A tryptophan on a β-strand marked the site on this target, a pectin acetylesterase from flowering plants (Mesangiospermae), and a 65-residue minibinder was modelled against it. All structures and binding effects described here were computed, not measured.

Target sequence: MSKNISWGFPLVLCWVAAVDTNQGVEKSLDQKCVAKTEPSKCMFPQEFLKNIRTPVFLVNPAYDFWQIQHVLVPTSVDPDKSWAKCRLNIKECDAEQIKVLHGFRSSMMTAIGEFHQNKDGGMFIDSCYAHCQTVMSVTWHSLTSPRIENKTIAESVGDWYFNRKPVKLIDCPYPCNPSCYNMNFT

Starting binder: SRRRSLVIVDHWFEGDELVVGATRYDGGRRSVAVRRLPRDATPDEVFDAQREVLRDIAPEVFGPL

Backbone model:
């Protein structure tokens, strides 16, 4: 039951937190989670993050290639290797495979739904076939960086961090964003 | 929210390793915590590493588990 797909896939969230260095030590976030819900659900980052009191900005592509390759359709659940090309290059996915990836996006949107209601939090969730886009300057804050509403991740985080405006930017389903650099492992 | 630092959580590949990291910016200072895993690490191992680097980089928020 605790590993039921209906509670969503384990999400690997790439995220940013604003931490107040003058605050005292808080209780363990795992302990806060298990007090509110079934312990098995607390292994999922999206449940863990609900209990953070510090503001969090989620930066996670809706089509995260690491989660797709290791959680959604790992080779262990693909004995016929029908996902081999699609897994490496989203342009190789057929229409039925794209439906499955859209389902993955929808599951992510559902899993973070309560976080979306957090007025102190922020989001930049693009439709790129990518992974943690905060690691490289080319995806973070360059002329070629992915954009939603003409904002890069860095600009969006800045707006949120400095309290310039609320930021909840979520892209449409793939393919919809020509600014994406979609990873190709072939 | 008067005095804040920024913590960025990510992971990436370096050769045969999956590196799970957190970077903290305190004004002009920068600190990094990492854990290194095999390239074939399981999702649970990645989540555990993430929690470990968060505890190292920002214990006042992510405290002992």

That tryptophan was the target's W15. The binder's first strand and the loop before it ran alongside, with binder S5, V7 and V9 making backbone hydrogen bonds to target V19, A17 and W15, respectively. Farther along, binder H11, F13, L18 and V46 gathered around target W66. This binder served as the first working design, meaning the best so far, on which each round was built and against which it was judged.

Round 1 tried R4N in the binder's opening loop, where the arginine lay against target Y161 and hydrogen-bonded to it through both backbone and side chain. With this substitution, engagement with the target was predicted to be impaired. The asparagine bonded to target V19 and T21 instead, while binder R3 reached target A18, W160 and Y161. These replacements apparently did not make up for the arginine's hold on Y161, and R4 stayed.

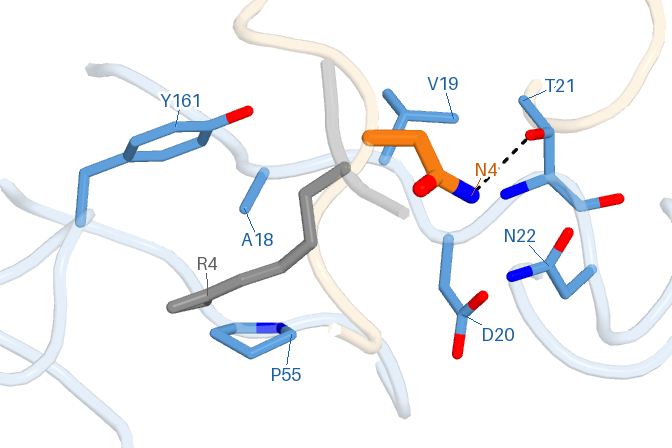
R4N is shown with the old side chain in gray, the new one in orange, and target residues including V19, T21 and Y161 in blue. These views use one predicted model apiece and draw its polar contacts as dashes; a bond that most other predictions lack is treated as absent in the text.

Round 2 combined V7S, I8N and H11Y on the first strand. V7 had paired with target A17 and touched V19, I8 had rested on target V16 and T134, and H11 had met target V12, W66 and H131, hydrogen-bonding to the last. After these substitutions, the binder showed a large loss in predicted affinity, and the set was dropped. It could not be placed reliably on the target. Making two hydrophobic strand residues polar may have undermined the pairing, but the tyrosine's effect could not be separated from theirs.

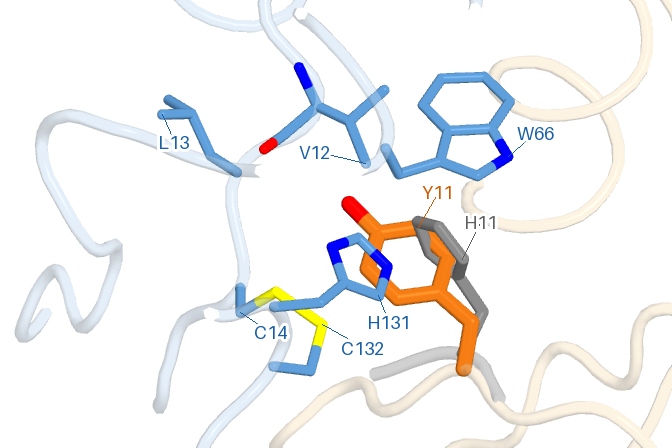
H11Y is overlaid on the earlier design's pose, near target W66, H131 and C132.

Round 3 made S5F in the opening loop, where the serine shared a backbone hydrogen bond with target V19. The variant came out as likely looser than the working design and was set aside. The phenylalanine kept that bond and added packing against V19, but binder F62 lost contact with target W15. The bulky ring may have disturbed the fit elsewhere.

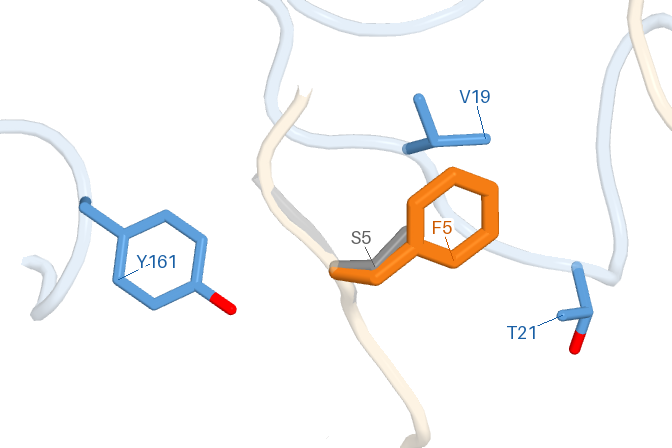
S5F is shown with target V19, T21 and Y161.

Round 4 tested A41L, at a binder loop position that only grazed target W66. With the leucine in place, engagement was expected to be preserved. It too hardly reached W66, although binder P43 gained contact with target L11. The extra hydrophobic bulk seemed to find little to cover, and the alanine remained.

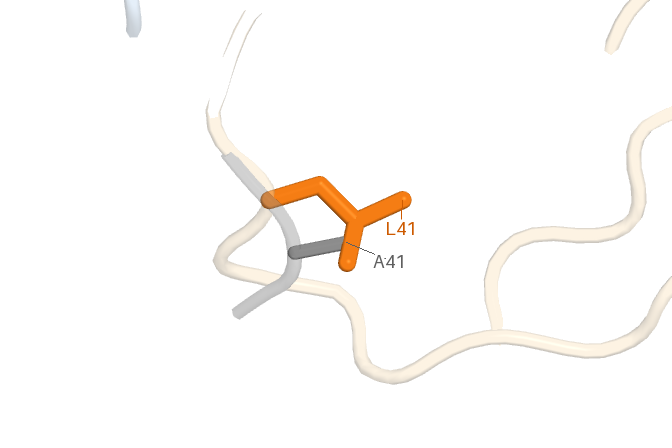
A41L is shown with no target residue near enough to be drawn.

Round 5 brought together Q50K and L54V in the first helix and L65E at the binder's tail. Q50 had brushed target L13 and W15, L54 had leaned on W15, and L65 had no lasting partner. Afterward, computed affinity was level with the working design. K50 touched target V12 and bonded to the backbone of L13, V54 still met W15, and E65 formed a salt bridge with target K32. Binder V61 traded target V19 for W15 and I52, while binder F62 left W15. Gains and losses may have cancelled, and none of the three was kept.

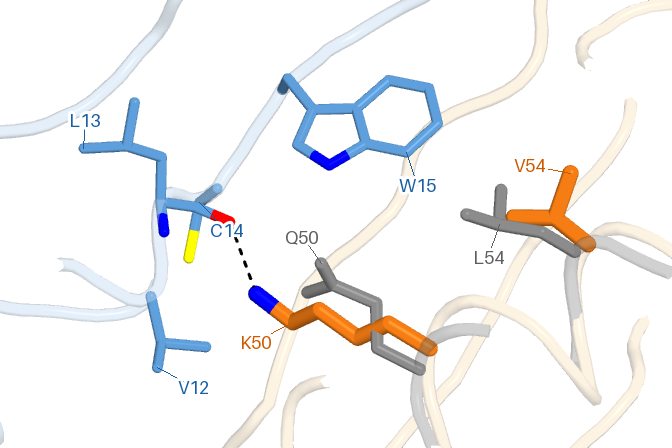
Q50K and L54V appear beside target V12, L13, C14 and W15.

Round 6 introduced E60N in the second helix, where the glutamate skimmed the target loop from V19 to E26. The result was a binder likely on par with the working design, which went unchanged. The asparagine only grazed target V25, and binder H11 lost its packing against target W66. The negative charge apparently contributed little here.

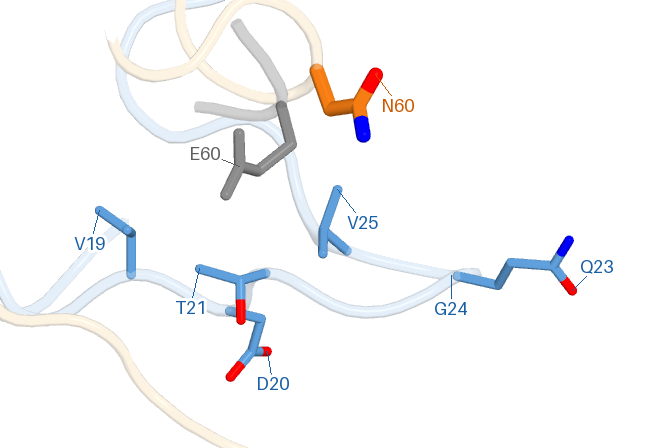
E60N is shown by the target loop containing V19, T21 and V25.

Round 7 tried R39S, in a binder loop that made only glancing contact with target H70. Engagement was predicted to hold steady with the serine, which was just as marginal a partner for H70. This suggested that the position lay outside the main interface, and the substitution was not adopted.

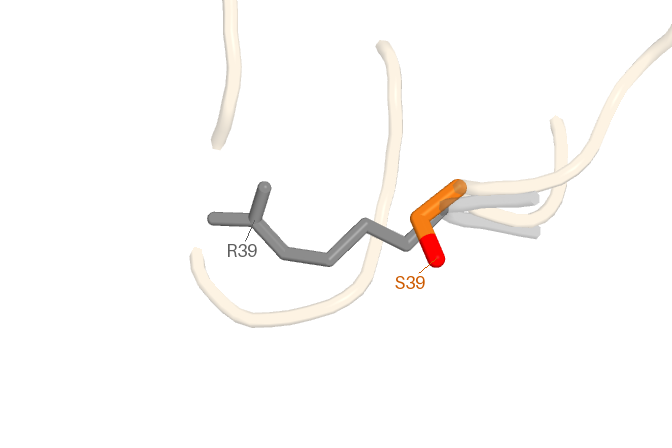
R39S appears without target residues, none being close enough to draw.

Round 8 combined I8P and W12I on the first strand with V61I in the second helix. I8 had contacted target V16 and T134, W12 had covered target V135, and V61 had touched target V19. After the change, modelled affinity fell far below that of the working design. No trustworthy bound arrangement emerged, and the set was discarded. Proline lacks a backbone amide hydrogen and fits poorly within a β-strand, which made I8P a plausible cause, though it was not tested alone.

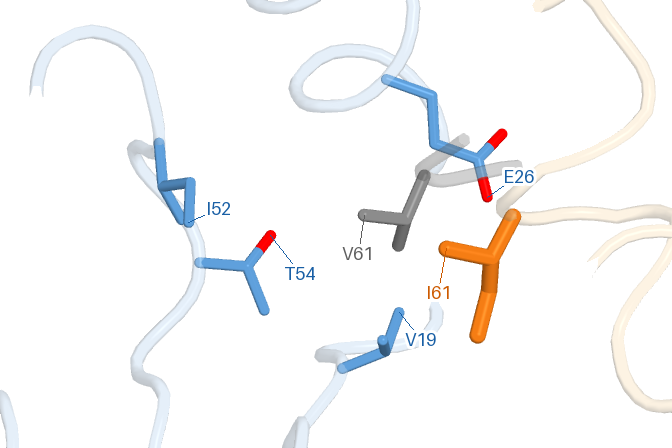
V61I is shown with target V19, E26, I52 and T54.

Round 9 placed V7I, V9E and W12F on the first strand. V7 had paired with target A17 and touched V19, V9 had both paired with and rested against target W15, and W12 had met target V135. This binder was judged likely far looser than the working design and was not kept. Its position on the target was too uncertain for contacts to be read. A charged glutamate against W15 might have been costly to bury, but the other substitutions could also have contributed.

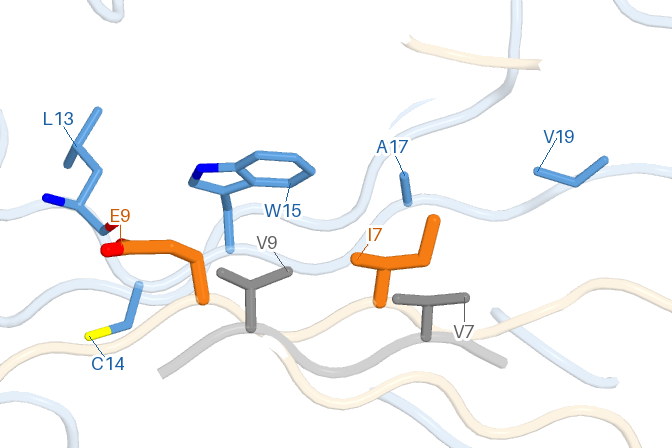
V7I and V9E appear alongside target W15, A17 and V19.

Round 10 made A41H, replacing the loop alanine at the fringe of target W66. With histidine there, engagement was expected to weaken, so A41 stayed. The histidine did pack against W66, and the contacts therefore did not explain the loss. Since leucine had been tolerated, the ring's polarity or shape was a likelier problem than added size alone.

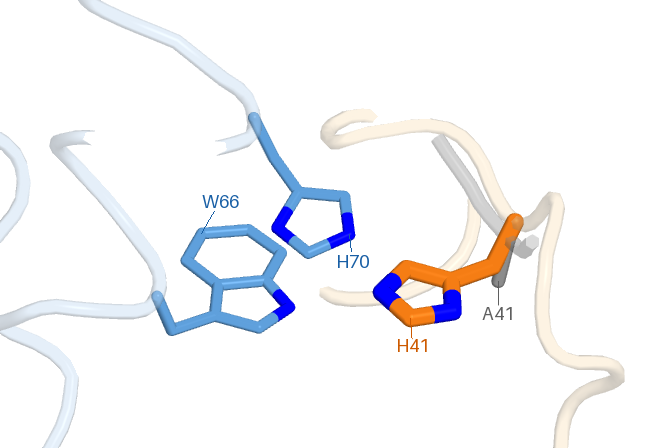
A41H is shown with target W66 and H70.

Round 11 tested S5P, at the loop serine whose backbone bonded to target V19. After this substitution, the binder showed a gain in predicted affinity, and P5 entered the working design. The proline retained the bond, as its carbonyl could still act as an acceptor, and it also packed against V19. Phenylalanine had added packing there yet fared worse, so the benefit probably came from proline's compact shape or its stiffening of the loop leading into the strand.

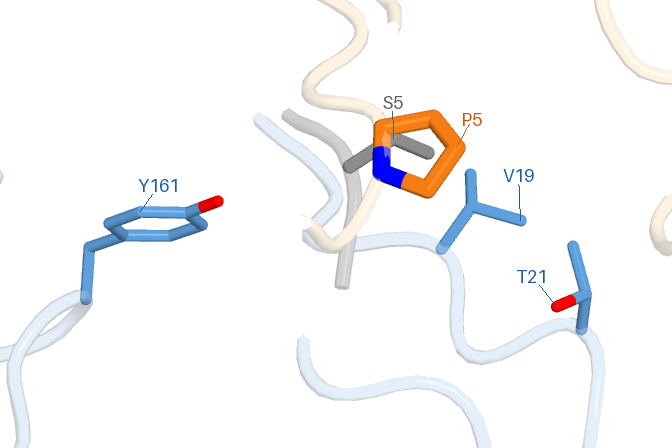
S5P is shown with target V19, T21 and Y161.

Round 12 introduced D44E in the first helix, where the aspartate lightly brushed target M43. The variant emerged as likely comparable to the working design, and D44 was retained. The glutamate only skimmed target S40, while binder P43 and V61 picked up target W66 and W15, respectively. Lengthening a peripheral side chain without altering its charge seemed to matter little.

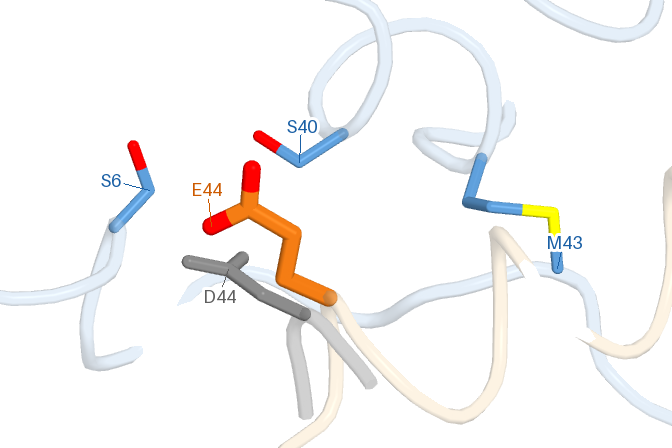
D44E appears near target S6, S40 and M43.

Round 13 tried R4Y. In the working design, this loop arginine lay against target A18 and V19 and hydrogen-bonded with Y161. With tyrosine in its place, engagement was predicted to suffer, and R4 again stayed. The ring touched target A18, V19 and D20, but the bond to the backbone of Y161 disappeared and the binder shifted. Asparagine had forfeited the same bond, suggesting that arginine's long, hydrogen-donating side chain suited that backbone.

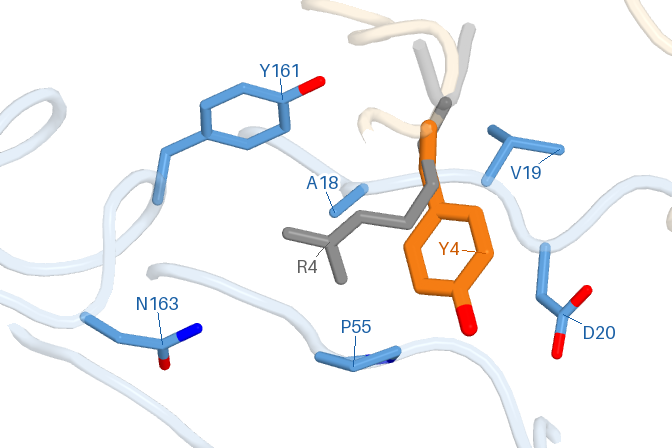
R4Y is shown among target A18, V19, D20 and Y161.

Round 14 made P64N at the end of the second helix, where the proline scarcely reached target K27. Afterward, computed affinity rose above that of the working design, and N64 was carried forward. The asparagine only brushed target E26 and S28, while binder E60 gained target T21 and binder F13 lost target F65. These contacts offered no clear explanation, although removing proline may have let the helix end settle more comfortably.

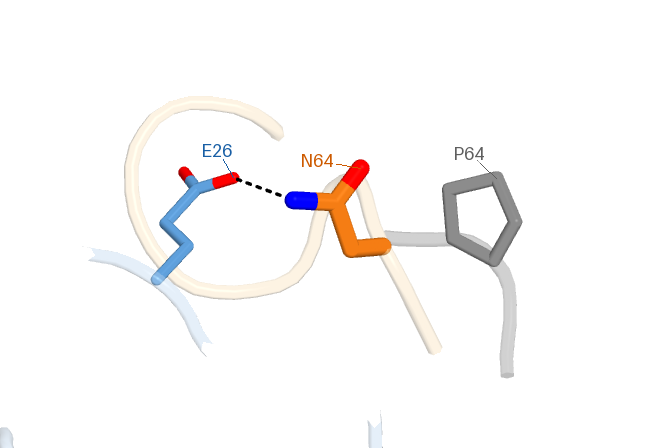
P64N appears beside target E26.

Round 15 combined I8L on the first strand, V46F in the first helix and E60R in the second. I8 had sat against target V16 and T134, V46 against target W66, and E60 against target V19 and T21. The variant was rated likely looser than the working design and was dropped. R60 formed a salt bridge with target E26, but L8 lost V16 and F46 found no stable partner. Binder D10 also lost its bond to T134, and binder H11 its packing against W66. Poorer central packing plausibly outweighed the new charge pair, though no single substitution could be blamed.

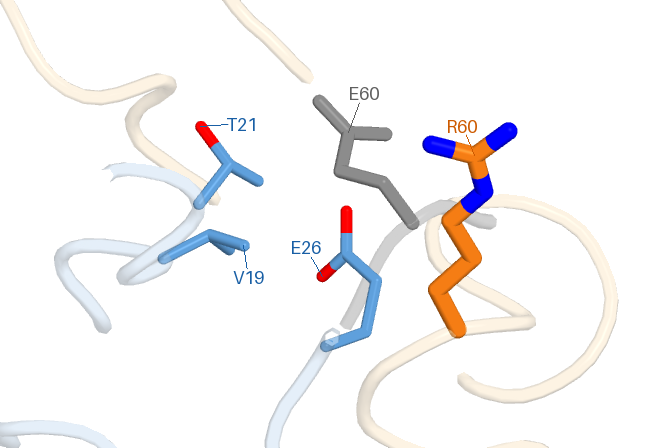
E60R is shown with target V19, T21 and E26.

Round 16 joined V9A on the first strand with F47Y and F62D in the first and second helices. V9 had paired with and touched target W15, F47 had met target L11 and P45, and F62 had rested on target W15 and I52. With these substitutions, engagement was predicted to be enhanced, and all three were kept. The binder shifted, with Y47 now against target P39, S40, C42 and M43, and binder D44 reaching P39 and S40. A9 preserved the contacts with W15, D62 had no consistent partner, and binder V61 moved from target V19 to W15. The smaller alanine may have allowed the helix to settle onto this patch, but the credit belonged to the set.

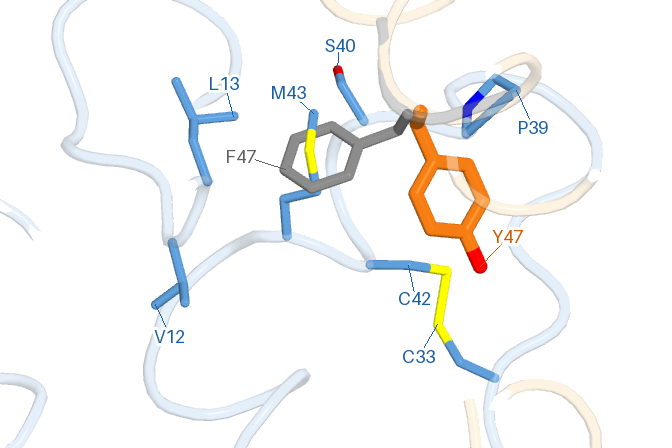
F47Y is shown with target residues including P39, S40, C42 and M43.

The best design overall thus carried S5P, V9A, F47Y, F62D and P64N, and its predicted binding was far better than that of the starting binder, with a confidently modelled interface.

Final binder: SRRRPLVIADHWFEGDELVVGATRYDGGRRSVAVRRLPRDATPDEVYDAQREVLRDIAPEVDGNL

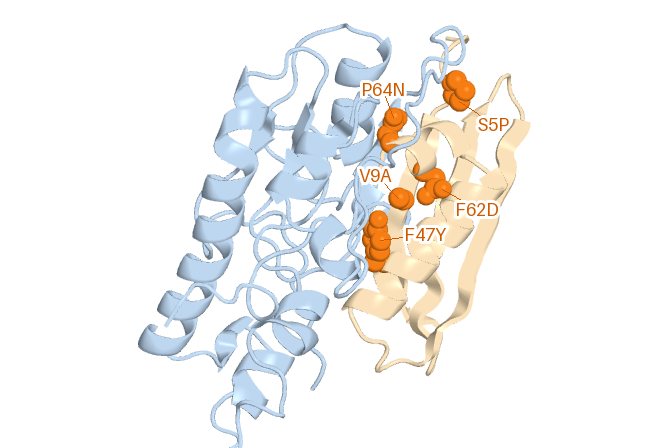
The whole final complex is shown with the target in pale blue, the binder in pale orange, and side chains that differ from the start as orange spheres.

Taken together, the predictions favored a binder whose backbone at positions 5, 7 and 9 paired with target V19, A17 and W15. Leading into that strand, they preferred arginine at 4 to reach target Y161 and proline at 5 against V19. Along it, the best design kept hydrophobic L6 and I8 over target V16, a small nonpolar residue at 9, D10 and H11 to hydrogen-bond with target T134 and H131, and W12 over target V135. Both target tryptophans had nonpolar cover, W15 from binder A9, L54 and V61, and W66 from binder F13, L18, P43 and V46. Binder Y47 and D44 added aromatic and polar contacts around target P39 and S40, although the tyrosine was tested only in combination.

The predictions disfavored asparagine or tyrosine at binder position 4, phenylalanine at 5 and histidine at 41. They were least favorable to combinations that put polar residues, a charge or proline into positions 7 to 9. Variants with new salt bridges at the rim brought no net predicted gain, so the predictions favored protecting the paired strand and its packing over adding contacts at the edge.